# Fitting a minibinder to the loops of an activating protein

The starting design is a helical, 66-residue minibinder that rests its second and third helices against loops of the target, the anaerobic ribonucleoside-triphosphate reductase-activating protein from Bacillota.

Target: MSKTLRLAGILPNSIVDGPGVRMVVFVQGCEHKCLGCHNPDTHPLDGGYEMSVDALVDMMEENRLIDGVTLSGGEPMLQPAALASFARQARIYGHSVWCYTGFTLESLLEENNSDRMALLSQVDVLVDGRFVLAKKTLSMPFVGSSNQRILDVPASLKQKAPVLWNGE

Starting design: DKEELRKLFKEHVELAKKAGDEELFELWEKVSRALLKTDESSPMFENLMKIYDKVIEKAKEILKQQ

Folding the sequences together gives this model.
């Protein structure tokens, strides 16, 4: 039986949410409470709408223009099992997987939650860290504030430490 | 270097239209506008140019098969 996701929206052909053209999945729900958040409508846990992972995979399969998928929105780590299922399918179709999170890699590794770690195992690149308005930047691609990091997830998991993505 | 960008767009607009793929043309327009608004020294500019090149190659592939 396919899992379901609570979504705030889908952007089918983004050019700003990771390299190449990406289908962006904006999940609903976030408890980080960042001042100046770019997506405040995604914060209520009971907002948005539900969609099955199978339906989301069908949308991804029908999109011929994308190079990958990006998991964003509120907080993807609040729905890790369903997103892991989606990310696994995206990888089978040959898409790279980017994920944004307000958590840090170190906190996720220390927590060692099985569902969140399963999601990380399907992610190529993690943009981690809360948005911090005082550190807002327009000069760094794919991050909103300079404290956020762009991490190579397979390398980081292998080393059990953050490894910066080299941009390739 | 905006002059070179506008020259490039002028050379490619008819090719992008002739491919007849409406979603591809909309992507071409979106990435073209983003290139004009993005500092050429920004790493984002390089990402956008890679997208632009892929869009043009897809349009050429469509036209080659017609």
């Amino acid at each position: 039986m396919s899992k379901t996701l609570r979504l705030a929206g889908i952007l089918p052909n983004s050019i700003v949410d990771g390299p190449g053209v990406r289908m962006v999945v904006f999940v609903q729900g976030c408890e980080h409470k960042c001042l100046g958040c770019h997506n405040p409508d995604t914060h209520p846990l009971d907002g948005g709408y539900e969609m099955s992972v199978d339906a989301l995979v069908d949308m991804m399969e029908e999109n011929r223009l994308i190079d990958g998928v990006t998991l964003s929105g509120g907080e993807p780590m609040l729905q890790p099992a369903a997103l892991a299922s989606f990310a696994r399918q995206a990888r089978i179709y040959g898409h790279s997987v980017w994920c944004y999170t307000g958590f840090t890699l170190e906190s996720l590794l220390e927590e060692n939650n099985s569902d969140r770690m399963a999601l990380l195992s399907q992610v190529d690149v993690l943009v981690d860290g809360r948005f911090v308005l005082a550190k807002k930047t327009l000069s760094m691609p794919f991050v909103g504030s300079s404290n956020q990091r762009i991490l190579d997830v397979p390398a980081s998991l292998k080393q059990k430490a953050p490894v910066l993505w080299n941009g390739e | 270097d905006k002059e070179e960008l506008r020259k490039l767009f002028k050379e490619h607009v008819e090719l992008a239209k002739k491919a007849g793929d409406e979603e591809l043309f909309e992507l071409w327009e979106k990435v073209s506008r983003a290139l004009l608004k993005t500092d050429e020294s920004s790493p984002m500019f390089e990402n956008l140019m890679k997208i632009y090149d892929k869009v043009i190659e897809k349009a050429k592939e469509i036209l080659k098969q017609q």

Binder residues K30, V31, L48 and I51 surround target I15. On one flank, L27 and K58 lean on target L65 while K54 pairs with target D67; on the other, P43 and M44 meet target P141. Residues belong to the binder unless marked as the target's. All structures and binding effects here come from computation, not experiment.

## The helices around target I15

What does K30R/V31P/M44L/K54S do to the starting design?

Result: A large predicted loss, with no reliable pose. Proline at 31 may disrupt helix 2, and serine cannot keep K54's salt bridge to target D67, but neither mutation is tested alone.

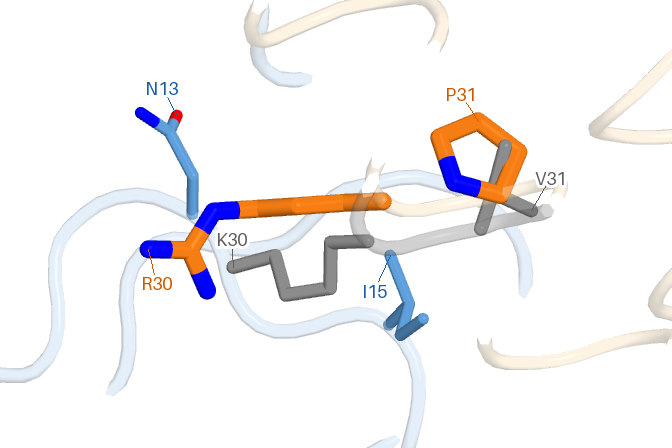
K30R/V31P overlaid on the earlier pose near target N13 and I15, with old side chains gray, new ones orange and target residues blue. Throughout, dashed lines are the polar contacts of just the one model drawn; the description keeps to bonds found in a majority of the models.

How does L27M/I51T/K54V/K58E fare?

Result: This mutant is expected to be a much weaker binder, and its placement is uncertain. I51 normally covers target I15, G20 and V21, so a smaller, polar threonine may hurt, as may removing the charge opposite target D67.

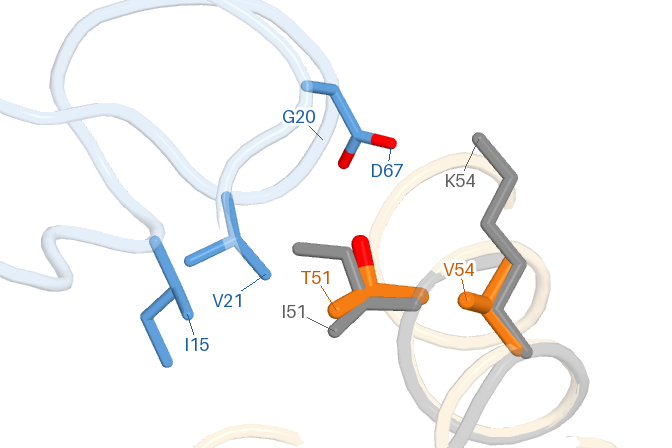
I51T/K54V overlaid on the earlier pose, with target I15, G20, V21 and D67.

What about I51L alone, in helix 3?

Result: It underperforms badly in silico, without a dependable pose. Leucine matches isoleucine in size but branches differently, suggesting that the surface at target I15, G20 and V21 is sensitive to shape.

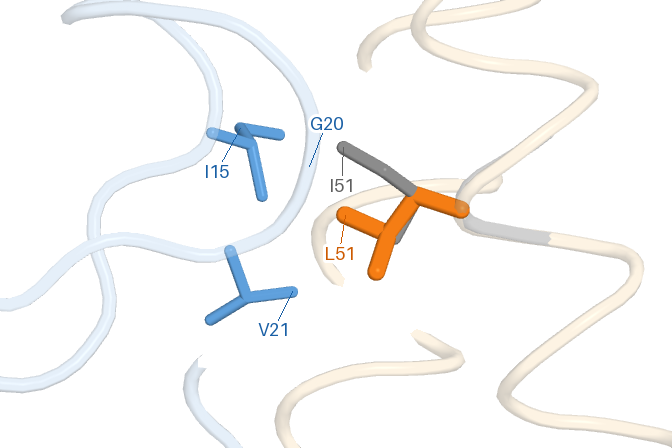
I51L overlaid on the earlier pose, with target I15, G20 and V21.

Does E23V/A34L/P43L/L48F make a difference?

Result: Essentially no predicted change, so the starting design stays. L34 packs more fully against target I15, F48 adds target V16, and L43 keeps target P141. Meanwhile K30 loses its hydrogen bond to the backbone of target N13, so the effects may cancel.

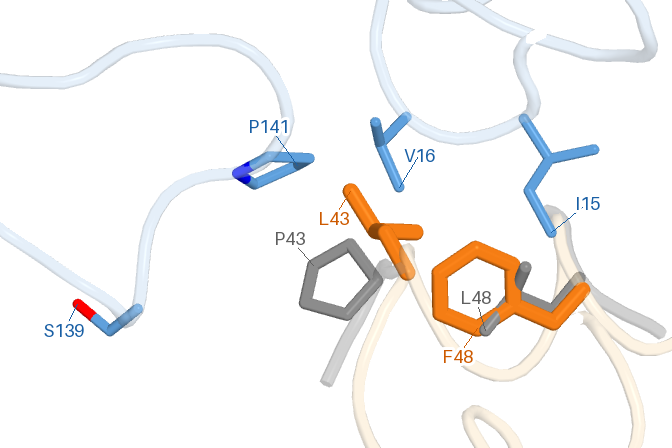
L48F/P43L beside target I15, V16, S139 and P141.

## Helix 3 and the surrounding contacts

What happens with N47H, in helix 3?

Result: A predicted gain, making this the best design so far. Asparagine hydrogen-bonds to the backbone of target G20; histidine bonds instead to that of target I15 and lies against target P19 and F142. Its polar ring seems suited to linking two target loops.

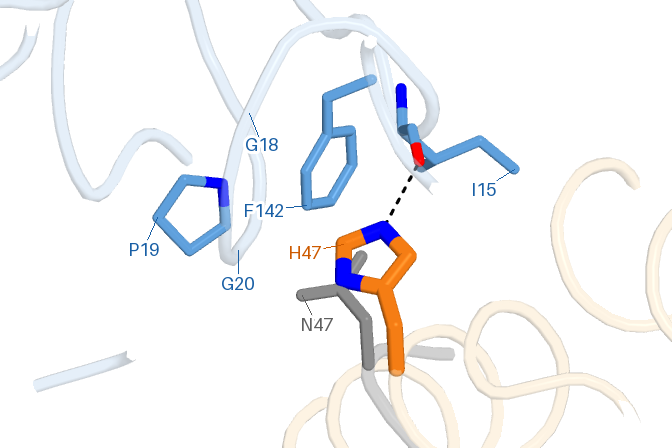
N47H among target I15, P19, G20 and F142.

With H47 carried forward, how does D21A/E23M/P43F/I51S compare?

Result: The predicted loss is large, and no pose is convincing. The mutant gives up two salt bridges to target R64, enlarges the residue facing target P141 and shrinks I51. Any of these could contribute.

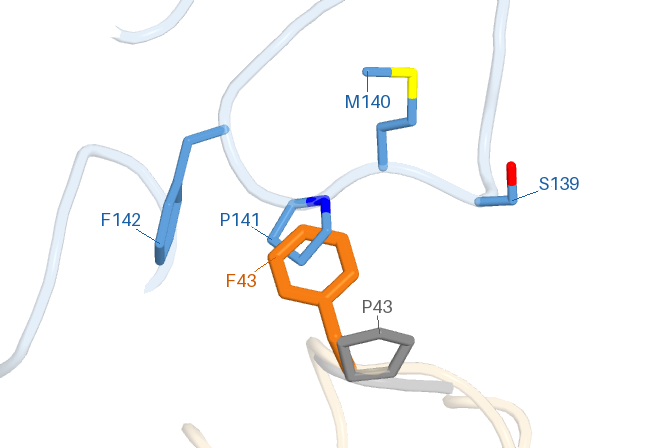
P43F overlaid on the earlier pose, with target S139, M140, P141 and F142.

What does H47L do?

Result: It is expected to be a weaker binder. Leucine retains target F142 but loses target P19 and the backbone hydrogen bond, suggesting that hydrophobicity alone is not enough here.

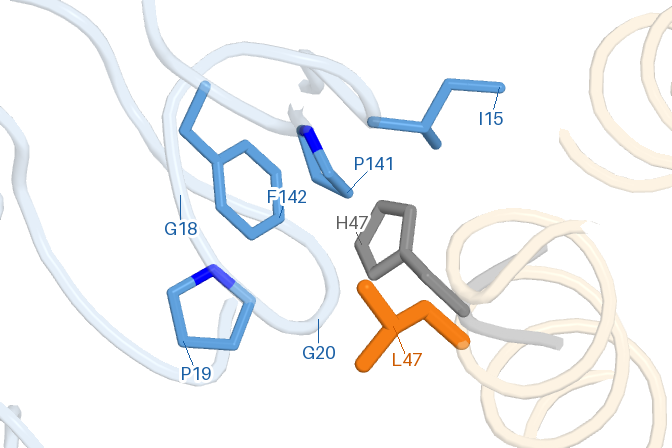
H47L near target I15, P19 and F142.

How does L27I/A34K/M44K/L48I perform?

Result: It underperforms heavily in silico and cannot be placed with confidence. Lysine replaces a methionine that lies against the nonpolar target P141 and F142, a plausible mismatch, though two interface leucines also change shape.

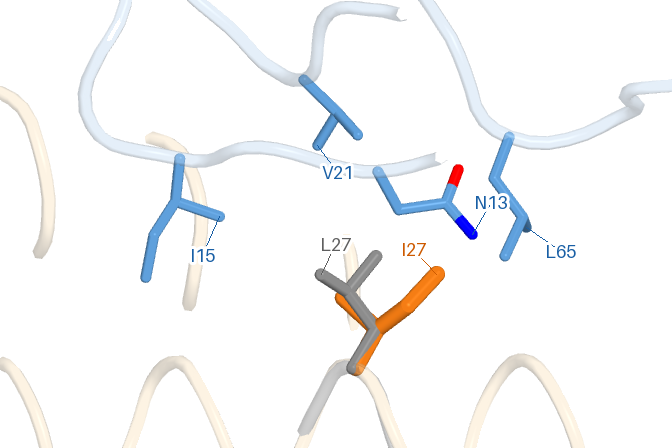
L27I overlaid on the earlier pose, with target N13, I15, V21 and L65.

What follows from H47R?

Result: A large predicted loss. Arginine keeps target F142 and reaches the backbone of target G167, but abandons target I15 and P19. The long, charged chain probably fits poorly where the compact ring sits.

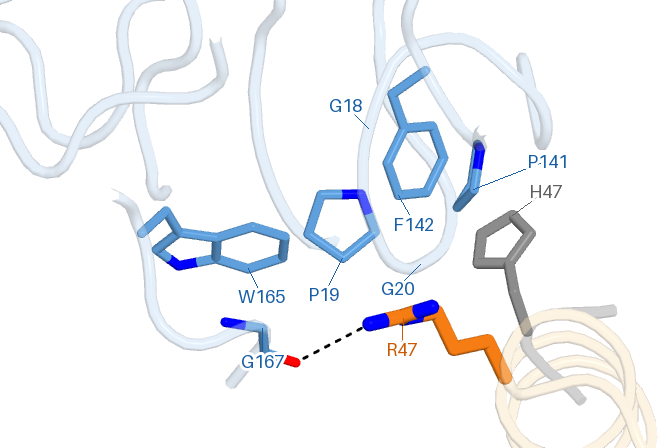
H47R near target P19, F142 and G167.

What is the effect of E23K, a charge reversal in helix 2?

Result: The mutant underperforms in silico. In the best design so far, E23 forms a salt bridge with target R64, whereas lysine only grazes target L65. Repulsion from that arginine may matter more than the missing bridge.

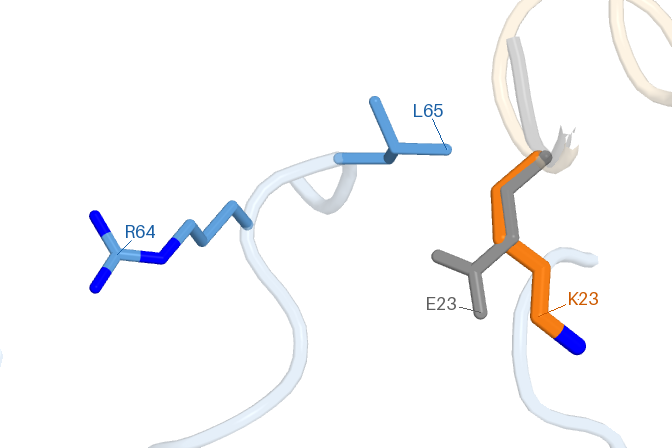
E23K beside target R64 and L65.

How does L48F behave as a single mutation?

Result: It is expected to be a stronger binder and is kept. Leucine contacts target I15, while the larger ring also reaches target V16, probably burying more nonpolar surface. A mutation from a neutral combination can thus be useful in another setting.

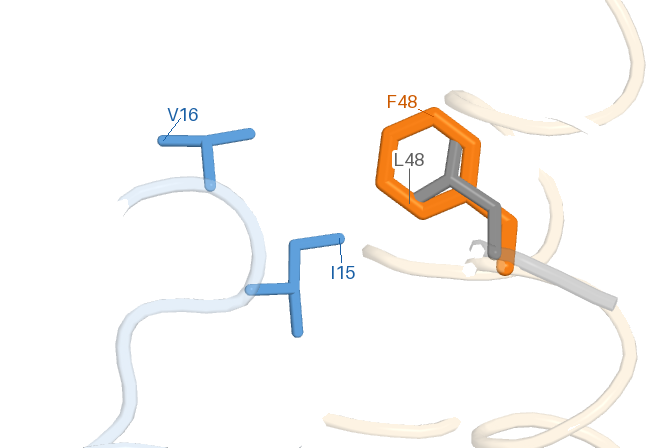
L48F beside target I15 and V16.

Building on F48, what does L27R/M44Q/H47F/K54I do?

Result: It brings a large predicted loss and no trustworthy pose. Two hydrophobic contact residues turn polar, while H47's hydrogen bond and K54's salt bridge become impossible. Their individual costs cannot be separated.

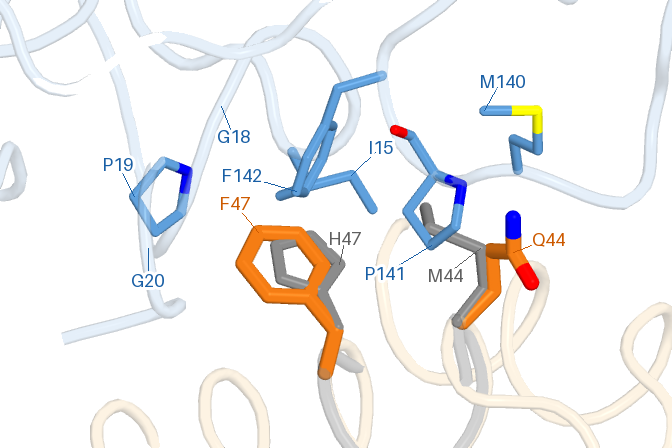
H47F/M44Q overlaid on the earlier pose, with target I15, P19, P141 and F142.

## The binder's loops and the helix 2 face

What comes of D39P/S42H/K58M/K64A, spanning a loop and helix 3?

Result: It outperforms the best design so far in silico, and all four mutations stay. Unlike serine, H42 engages the target, bonding to its L138 backbone and resting on its S139. M58 turns a glancing contact with target L65 into packing, and K54 gains a bond to that residue's backbone. Positions 39 and 64 make no lasting contact, but the credit remains shared.

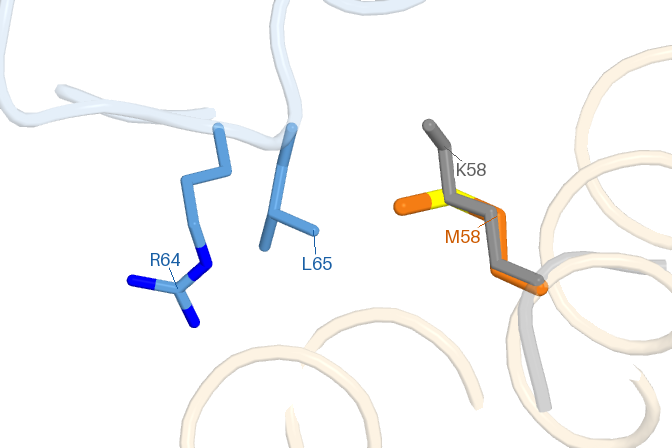
K58M beside target R64 and L65.

How does L27V/K30H/I51L/M58W compare?

Result: A much weaker binder is expected. Positions 27 and 51 both lose target V21, and position 30 loses its bond to target N13. W58 still meets target L65, but D21's salt bridge and K54's backbone bond disappear. I51L, costly alone earlier, is one suspect.

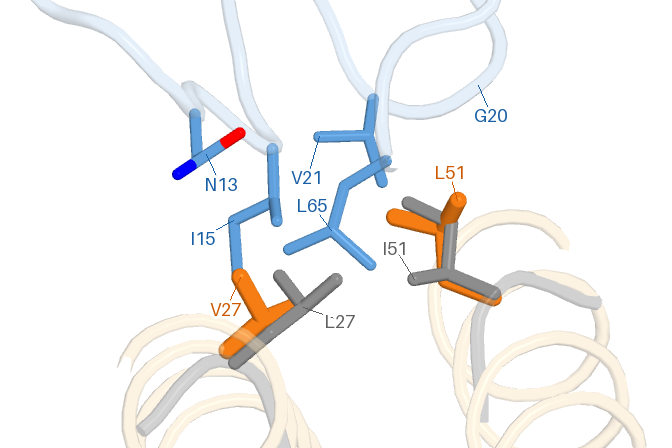
L27V/I51L among target N13, I15, G20, V21 and L65.

What does L27R do by itself?

Result: The predicted loss is large. Arginine still packs against target V21 and L65, even adding a backbone hydrogen bond to the latter. However, V31 loses target I15, and K54 and M58 lose their contacts with target L65. Accommodating arginine apparently disturbs the wider interface.

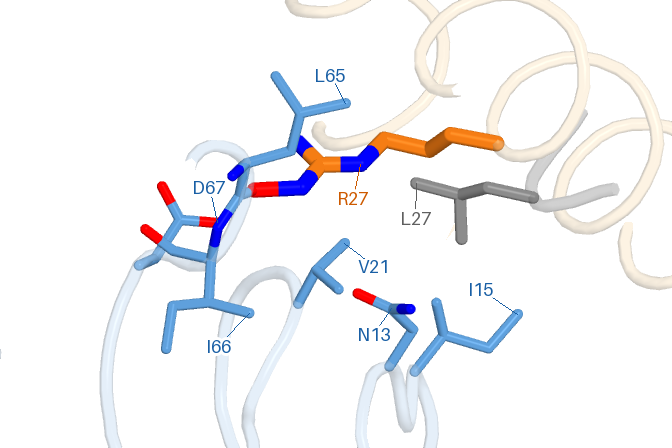
L27R among target I15, V21, L65 and D67.

What about A16M/E23P/K30L/R33Q, in helices 1 and 2?

Result: A predicted gain, and the set is carried forward. L30 gives up lysine's bond to target N13 but stays against target I15, where a nonpolar side chain may fit better. P23 merely brushes target L65, and positions 16 and 33 have no steady target partner. The contacts do not clearly explain the gain.

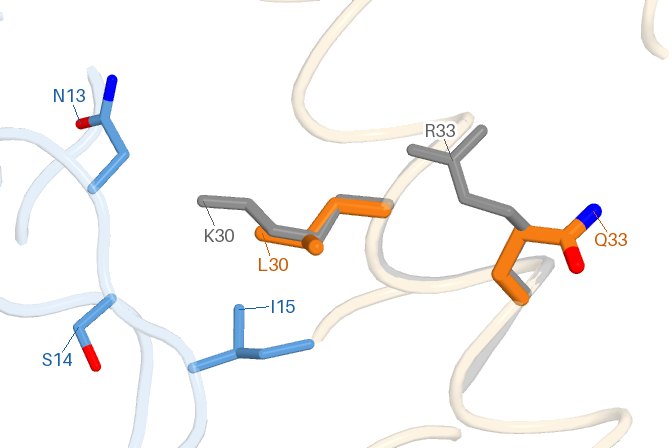
K30L/R33Q near target N13, S14 and I15.

How does the loop respond to H42F?

Result: This mutant underperforms severely in silico, and its pose is unresolved. Phenylalanine's ring cannot replace histidine's hydrogen bond to the backbone of target L138, which suggests that the polar atoms matter.

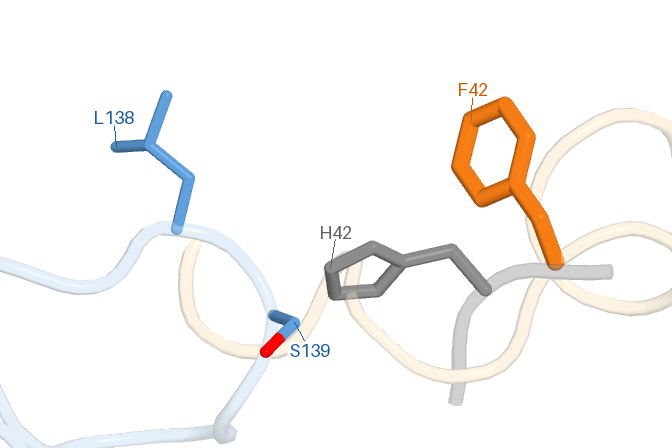
H42F overlaid on the earlier pose, with target L138 and S139.

What does D21Y/L27E/L30W/H42N bring?

Result: A large predicted loss. Y21 touches target R64 without a salt bridge, E27 trades target L65 for target N13, and N42 lets go of target L138 and S139. W30 adds contact with target S14, apparently without compensating.

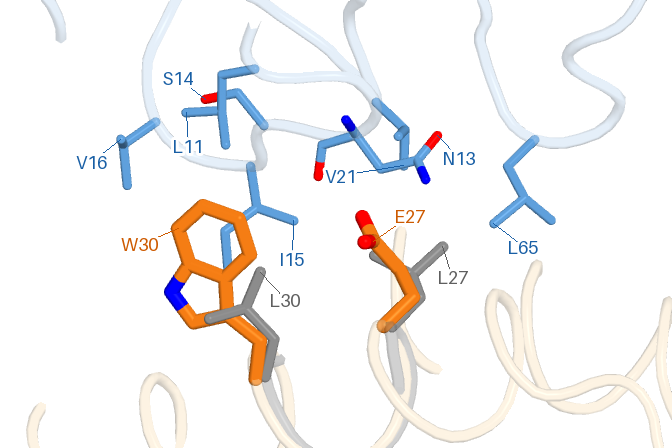
L27E/L30W among target N13, S14, I15, V21 and L65.

What happens when P23E restores the original glutamate?

Result: Predicted binding is about the same, so P23 stays. A slight touch on target L65 gives way to a salt bridge with target R64. D21 already pairs with that arginine, so a second partner may add little.

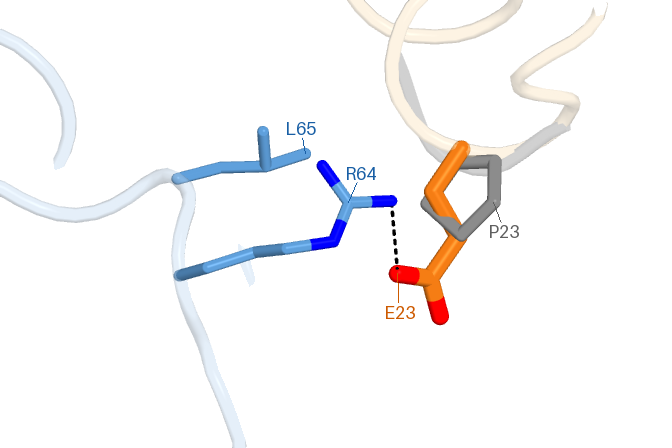
P23E beside target R64 and L65.

## The whole interface

The best design overall carries A16M/E23P/K30L/R33Q/D39P/S42H/N47H/L48F/K58M/K64A. It is expected to be a much stronger binder than the starting design, and its interface is modelled with confidence.

Final design: DKEELRKLFKEHVELMKKAGDEPLFELWELVSQALLKTPESHPMFEHFMKIYDKVIEMAKEILAQQ

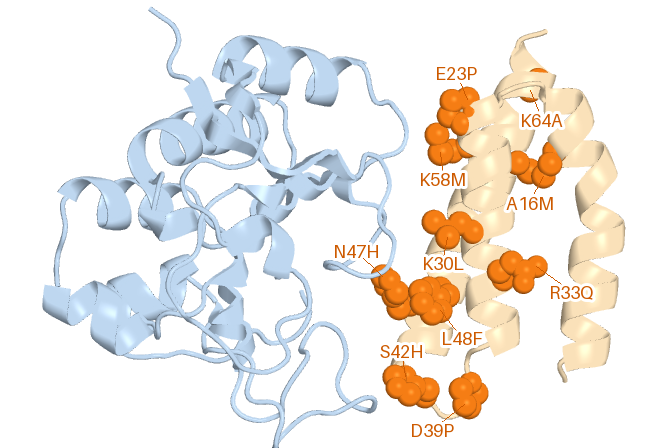
The final complex, with the target pale blue, the binder pale orange and side chains that differ from the start as orange spheres.

The predictions favor a nonpolar cluster around target I15, built from L30, V31, F48 and I51. Single mutations support an aromatic ring at 48 and isoleucine's shape at 51. Nearby, L24, L27 and M58 cover target L65, while P43 and M44 cover the target's P141 and F142 patch. L30 and M58 are supported only as parts of combinations.

They also favor histidines at 42 and 47, where a compact ring can both pack and hydrogen-bond to the target's backbone. Complementary charges complete the interface, with D21 facing target R64 and K54 facing target D67.

The predictions argue against arginine at 27 or 47, lysine at 23, leucine at 51, and purely nonpolar replacements for either histidine. They reward a new contact most reliably when the surrounding packing survives.